The starting design is a 66-residue minibinder with two helices and three strands, and it has no convincing place to sit on its target, a DUF3783 domain-containing protein from Clostridium. Nothing here has been measured at the bench: every structure and every effect on binding is a model's prediction.

The target: MAKSKKCVLAYGLSEEEISKIESQNIKVIEIKNNMTSMTLESIVNEKLDENSYDELPLSEKALIFNGFKDEQLKYTIRYIRGFLQGGVLAVSTPQNNKWTFKYLLEHLIEEREWYHTQQKGRK

The starting binder: DREERMRLIEKAAETAKKNRGEYADIDPIFIPGKTYLFVETPKGEWYFFLIDREEMRKFFRMLEED

Backbone model:
């Protein structure tokens, strides 16, 4: 197995947003609604095994950074935040690569809600 | 190294507290059960590290209690 390559998995981004990321010589793999039941590992390796379509169209933009070193991740996020607001940002790991994108997204949303409860405090 | 890690978290919390309102930028990046914490000062200094939930609670407590 070749080493995991540096790429961004993008869900819910516009073509314009994807093009801006690609302009930085970063490979972007778009996750489309018929790919949400694929594992992250399969998507990264571009083994397109399209499944039944059941993604809900409503919730989030998502960016999953695969194969980035911390310094690269830091600068890449800084760049992306210049034109993209909101969404869920995540890093692929050997553990979560075995998850489907849909399952991971559900967990990421839960993590973000937890994070917001810690941030909010009492007013 | 855990001691250095806690020192960095405390420093990031102090930085975020001083910049709250206008320029503190906390932008979480999620790995289930862990989060990258990204804090940037108005001067362009920034902290970027991975923390677990316990460390995150400490970070936000430090933001609130002082």
């Amino acid at each position: 197995m070749a080493k995991s390559k540096k790429c961004v998995l993008a869900y819910g981004l516009s073509e314009e947003e994807i093009s801006k990321i690609e302009s930085q010589n970063i490979k972007v793999i778009e996750i489309k609604n018929n790919m949400t039941s694929m594992t992250l590992e399969s998507i990264v390796n571009e083994k397109l095994d399209e499944n039944s379509y059941d993604e809900l169209p409503l919730s989030e933009k998502a960016l999953i950074f695969n194969g980035f070193k911390d310094e690269q991740l830091k600068y890449t996020i800084r760049y992306i935040r210049g034109f993209l607001q909101g969404g869920v940002l995540a890093v692929s790991t050997p553990q979560n690569n075995k998850w489907t994108f849909k399952y991971l997204l559900e967990h990421l949303i839960e993590e973000r809600e937890w994070y917001h409860t810690q941030q909010k405090g009492r007013k | 190294d855990r001691e250095e890690r806690m020192r960095l978290i405390e420093k990031a919390a102090e930085t975020a507290k001083k910049n709250r309102g206008e320029y503190a930028d906390i932008d979480p990046i999620f790995i289930p059960g862990k989060t990258y914490l990204f804090v940037e000062t108005p001067k362009g200094e920034w902290y970027f590290f991975l923390i677990d939930r316990e460390e995150m609670r400490k970070f936000f407590r430090m933001l609130e209690e002082d």

Each variant makes a few replacements in the template, meaning the best design so far. Below, residues numbered up to 66 belong to the binder, and those from 70 upward belong to the target.

## Variant 1: positions 25, 30 and 56

D25→I and F30→R change the first strand, while M56→K adds a charge to the second helix. Without a reliable placement, the old residues have no partners to name. The result is a predicted loss. This variant also fails to settle on the target, so contacts offer no explanation.

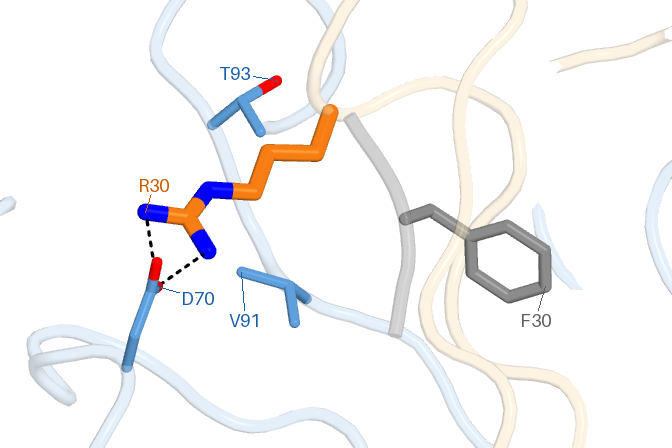
F30→R near target D70, V91 and T93, with the old binder laid onto the new pose, the old side chain gray, the new one orange and target residues blue. Each close-up shows one of several predicted models, with close polar atoms joined by dashes; the text follows the consensus of the predictions, so the two can differ.

## Variant 2: positions 28, 30 and 60

P28→F and F30→R shift the first strand's aromatic ring and add a charge, and F60→L trims a side chain in the second helix. The modelled interaction stays about the same. The binder's position is still uncertain, and the starting design remains the template.

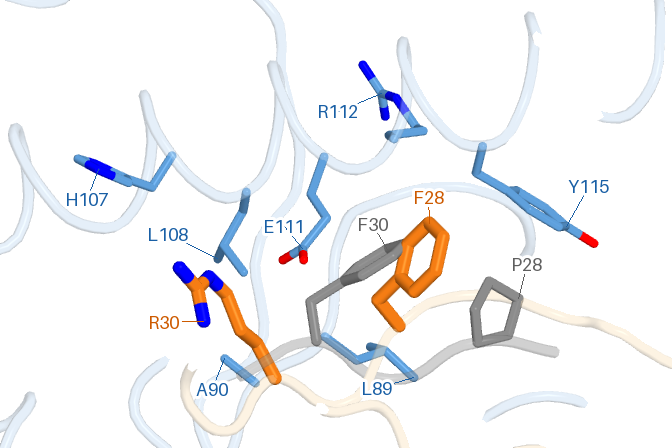
F30→R and P28→F, with target residues including L89, E111 and Y115.

## Variant 3: positions 40, 57 and 60

E40→R reverses a charge in the second strand, while R57→L and F60→I put branched hydrophobic side chains on the second helix. The variant is inferior by the score, and no trustworthy interface emerges to show why.

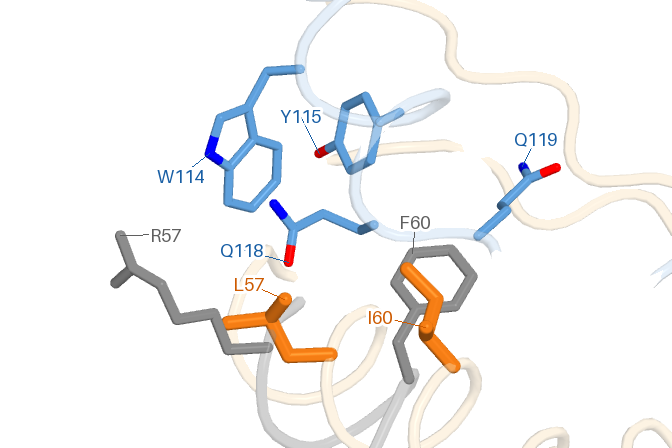
F60→I and R57→L beside target W114, Y115, Q118 and Q119.

## Variant 4: positions 20, 36 and 38

Y36→E and F38→L remove two rings from the second strand, alongside the conservative loop replacement R20→K. Together they are predicted to diminish binding. Where the binder sits remains unresolved.

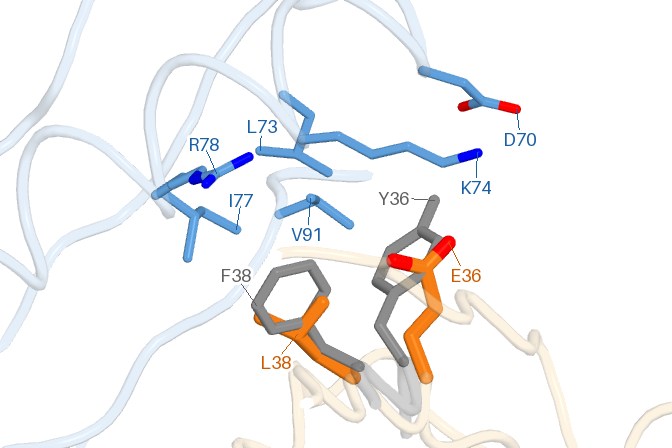
Y36→E and F38→L, with target residues including D70, K74 and I77.

## Variant 5: positions 32, 38 and 53

P32→L replaces a rigid loop proline, F38→Q makes the second strand more polar, and R53→W puts a large ring on the second helix. The modelled interaction gets weaker, again with no dependable contacts to interpret.

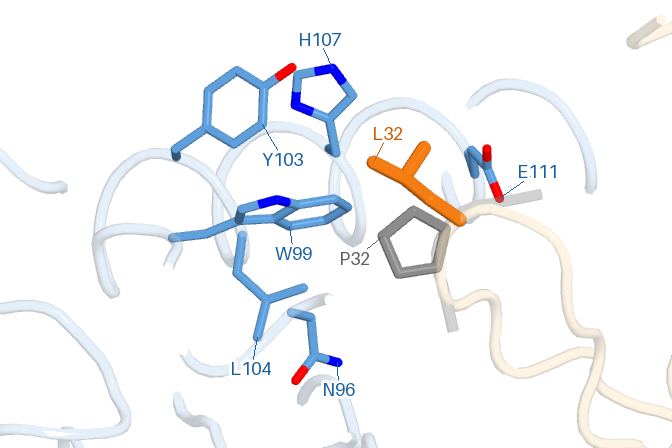
P32→L, with target residues including N96, W99 and Y103.

## Variant 6: positions 30, 32 and 36

F30→I takes the ring off the first strand, while P32→R and Y36→K add positive charges to the following loop and strand. A predicted loss follows. The binder still has no clear site, and the template is unchanged.

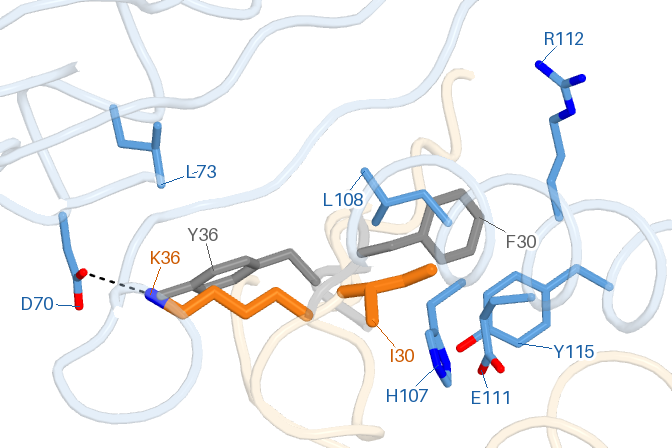
F30→I and Y36→K, with target residues including D70, L73 and L108.

## Variant 7: positions 28, 46 and 61

P28→F in the first strand joins W46→E in the third and R61→K in the second helix. None of the old residues has an assignable partner. This combination is predicted to boost binding and becomes the template.

The binder now takes up a defined position. E46 lies against target K74 and forms salt bridges with K74 and R78, F28 rests on target Y115, and K61 finds no lasting partner. An acid plausibly suits that positive patch better than tryptophan, and removing a proline may help the first strand pair with the target's strand. Neither effect is isolated here.

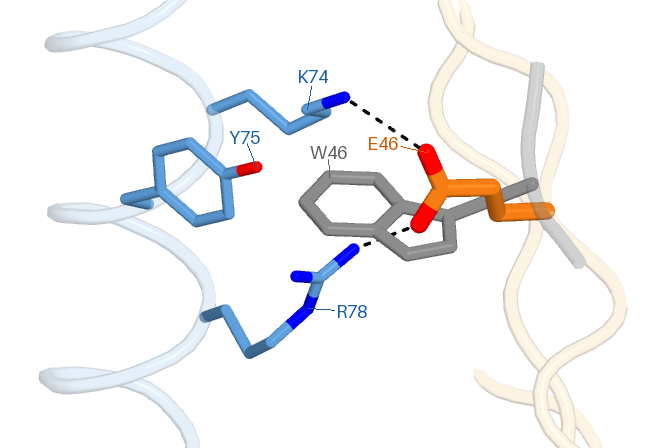
W46→E beside target K74, Y75 and R78.

## Variant 8: positions 18, 31 and 60

K18→R changes a first-helix residue with no regular target partner. I31→L alters a strand residue touching target T93, and F60→L alters one lying against target Y115, Q118 and Q119.

The variant is superior by the score, so all three replacements carry forward. Both leucines keep their predecessors' partners and R18 stays out of the interface, which leaves the predicted gain unexplained.

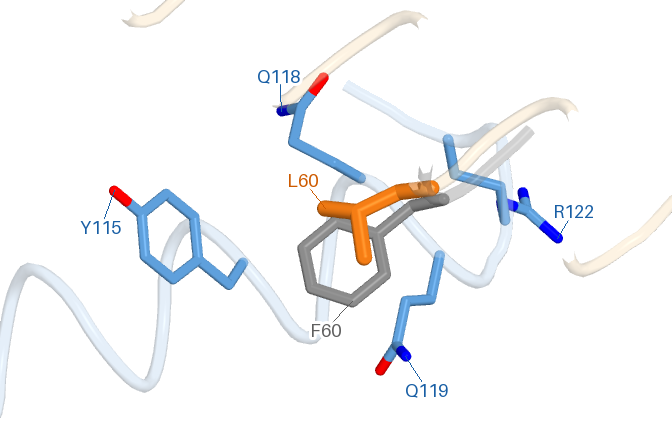
F60→L beside target Y115, Q118, Q119 and R122.

## Variant 9: positions 54, 56 and 66

M56→K replaces a methionine resting on target Y115. E54→D in the second helix and D66→N at the chain's end change residues with no consistent target contact. The modelled interaction weakens, and the template stays.

K56 leaves Y115 for a salt bridge with target E111, while binder R53 loses its own bridge to E111 and its contact with target W114. Binder F30 also leaves Y115, although it and D27 gain packing elsewhere. The new salt bridge may simply displace an existing one.

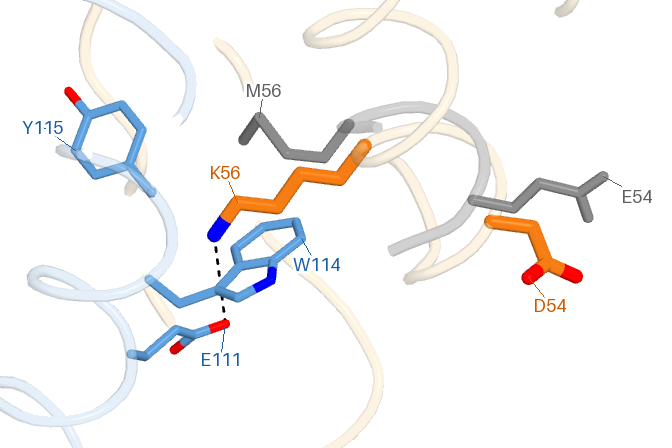
M56→K and E54→D beside target E111, W114 and Y115.

## Variant 10: positions 23, 56 and 66

M56→K, at the contact with target Y115, and D66→N now come with Y23→K, at a loop position outside the interface. Predicted binding is essentially unchanged, and the template is kept.

This time K56 stays against Y115, although binder F28 and F30 lose that contact and R53 again loses its bridge to E111. Lysine's long hydrocarbon stem may partly stand in for methionine, so the previous loss cannot safely be blamed on K56 alone.

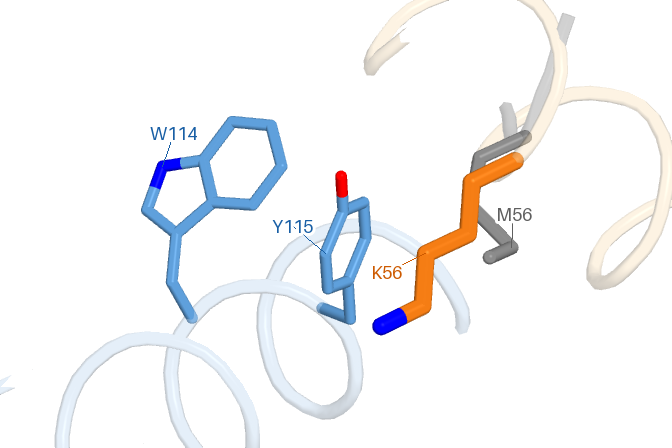
M56→K beside target W114 and Y115.

## Variant 11: positions 28, 30 and 48

F28→W enlarges the ring touching target Y115. F30→M replaces a ring lying against target L108, E111 and Y115, at a position whose backbone hydrogen-bonds to L89 and V91. F48→I removes the third strand's ring from target D70, L73 and K74.

The predicted loss is large, and the binder no longer has a reliable placement. Isoleucine may cover the target helix poorly, or tryptophan may be too bulky, but the three effects cannot be separated.

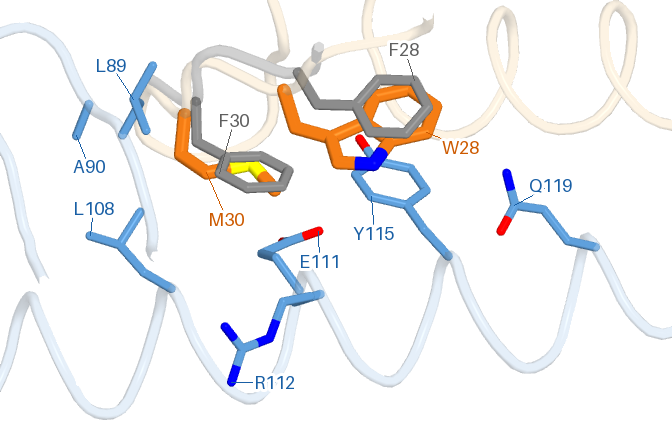
F30→M and F28→W, with target residues including L89, L108 and Y115.

## Variant 12: positions 16, 30 and 56

A16→V enlarges a first-helix residue outside the interface. F30→R replaces the ring against target L108, E111 and Y115, and M56→K changes another neighbour of Y115. The variant is far inferior by the score.

R30 keeps the backbone pairing, touches target A90 and L108, and forms a salt bridge with E111. K56 stays on Y115, while binder F28 leaves it. These contacts hardly explain so large a drop; one possibility is that valine crowds the binder's own fold.

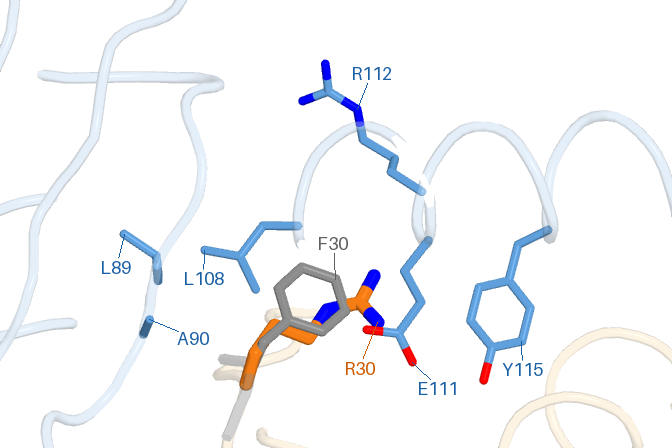
F30→R, with target residues including A90, L108 and E111.

## Variant 13: positions 23, 25 and 30

F30→R again replaces the ring against target L108, E111 and Y115, now with Y23→K and D25→I at positions lacking stable target partners. The modelled interaction gets stronger, and this becomes the template.

I25 nestles against target R78, and binder D27 gains contact with L89, although F28 leaves Y115. R30 makes the same contacts as in variant 12, including the salt bridge to E111. Since the outcomes are opposite, the accompanying replacements probably matter, and the new packing from I25 is a plausible contributor.

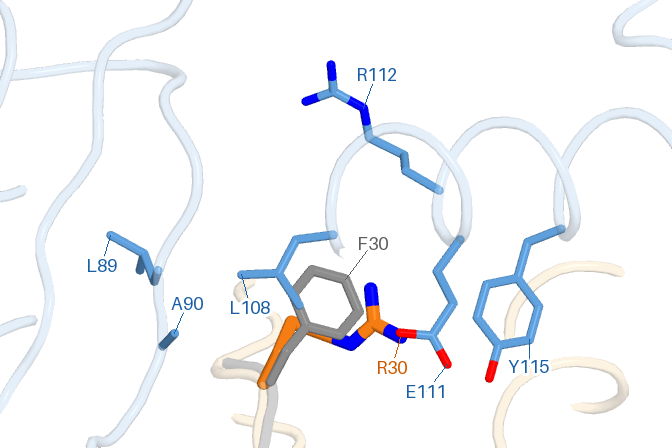
F30→R, with target residues including L89, E111 and Y115.

## Variant 14: positions 27, 36 and 38

D27→G removes a side chain that bridges to target R81 and touches L89. Y36→R replaces a tyrosine that hydrogen-bonds to target D70 and lies against L73 and V91. F38→Y adds a hydroxyl to the ring on target K74 and I77.

These replacements are predicted to diminish binding sharply, and the binder loses its defined position. Giving up a salt bridge and an aromatic contact together is a likely cause, and glycine may also loosen the strand.

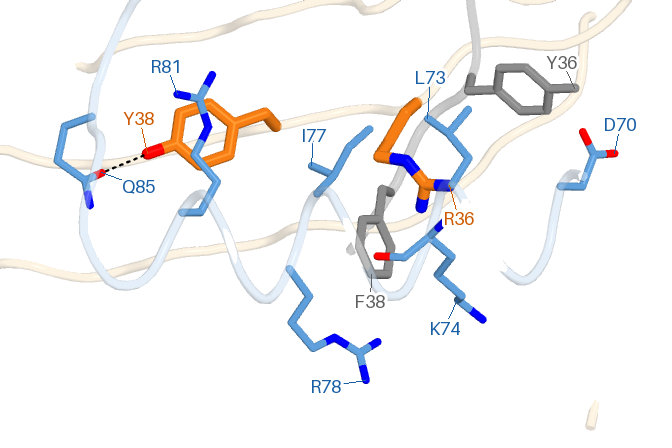
Y36→R and F38→Y, with target residues including D70, L73, K74 and I77.

## Variant 15: positions 28, 30 and 38

F28→V shrinks a residue that only grazes target L89. R30→W replaces the arginine paired with target E111, and F38→N removes the ring from K74 and I77. The modelled interaction becomes much weaker.

V28 and W30 both reach target Y115, and W30 keeps the backbone pairing but cannot form the salt bridge. N38 scarcely reaches I77, and binder E46 loses its packing against K74. The new contacts apparently fail to compensate for the lost charge pair and thinner coverage of that helix.

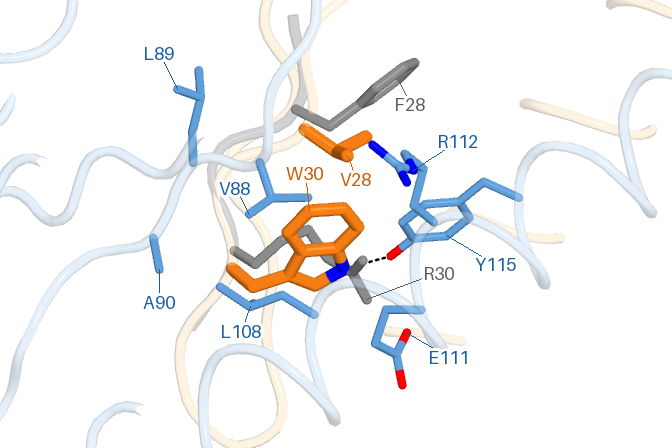
R30→W and F28→V, with target residues including L89, E111 and Y115.

## Variant 16: positions 38, 53 and 64

F38→V shortens the side chain on target K74 and I77. In the second helix, R53→Q changes the neighbour of target W114, and E64→L replaces a residue that just brushes Q119.

The outcome is a large predicted loss, with no dependable placement. Valine may be too short to fill the ring's space, although the helix replacements could contribute too.

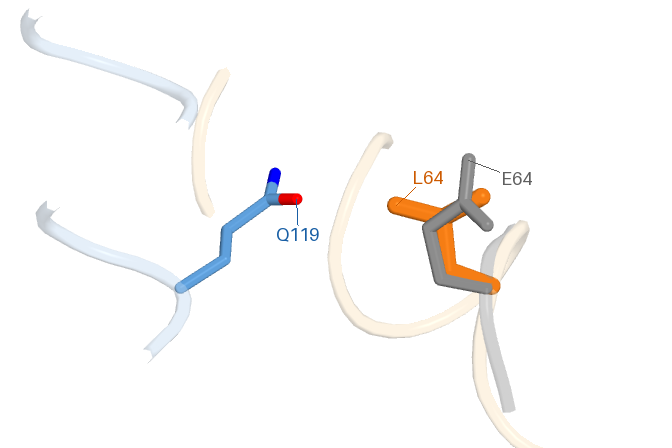
E64→L near target Q119, with the variant laid onto the template's pose.

## Variant 17: positions 30, 46 and 48

R30→A cuts back the side chain reaching target L108 and E111. E46→I removes the acid paired with target K74 and R78, and F48→Y adds a hydroxyl to the ring on D70, L73 and K74. By the score, this variant is far inferior.

A30 keeps the backbone pairing but otherwise touches only target A90. I46 makes only glancing contact, and binder I25 leaves R78 as F38 reaches it. Y48 gains a hydrogen bond to the backbone of D70 but loses L73. The missing salt bridges and packing probably outweigh these additions.

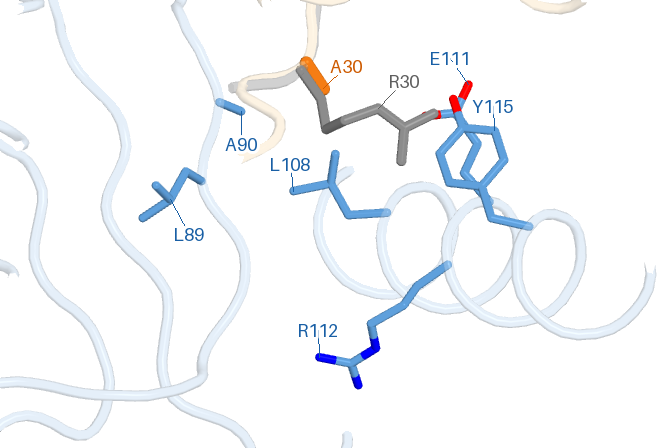
R30→A, with target residues including L89, A90, L108 and E111.

## What the target wants

The best design is variant 13, a large predicted gain over the start, with a confidently modelled interface. It carries P28→F, W46→E and R61→K from variant 7, K18→R, I31→L and F60→L from variant 8, and its own Y23→K, D25→I and F30→R.

Its sequence: DREERMRLIEKAAETAKRNRGEKAIIDFIRLPGKTYLFVETPKGEEYFFLIDREEMRKFLKMLEED

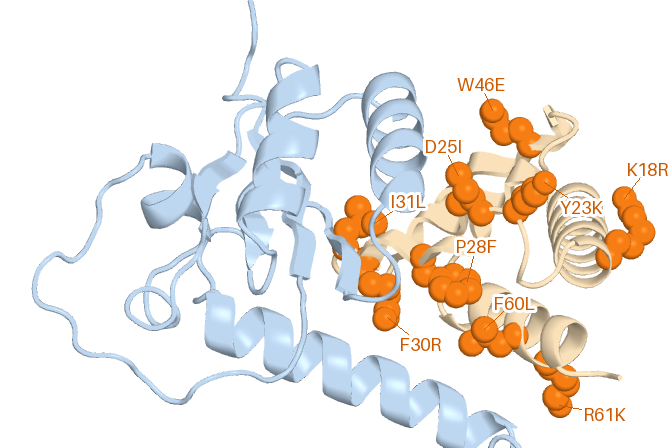
The whole final complex, with the target pale blue, the binder pale orange and side chains that differ from the start as orange spheres.

The predictions favor a binder that pairs a strand with the target's strand and covers the helices beside it. Position 30 supplies backbone hydrogen bonds to target L89 and V91, flanked by hydrophobic I29 and L31, while P32 meets the target loop at Q95 and N96. Phenylalanine or arginine at 30 can reach target L108 and E111, though arginine's value depends on the accompanying replacements.

Along the target helix from D70 to R81, the favored pattern is aromatic rings bordered by acids. Binder Y36, F38 and F48 cover target D70, L73, K74 and I77, and I25 lies against R78. Binder D27 pairs with R81, E40 with R78, and E46 with K74 and R78. On the other target helix, W114 and Y115 are met by the hydrocarbon portions of binder R53, M56, R57 and L60.

The predictions argue against stripping those acids or disturbing the rings at 36, 38 and 48. Every variant that changes one of these rings brings a predicted loss, although always alongside other replacements. A new salt bridge or hydrogen bond is no guarantee of a predicted gain: the favored designs keep the strand pairing, aromatic packing and complementary charges together.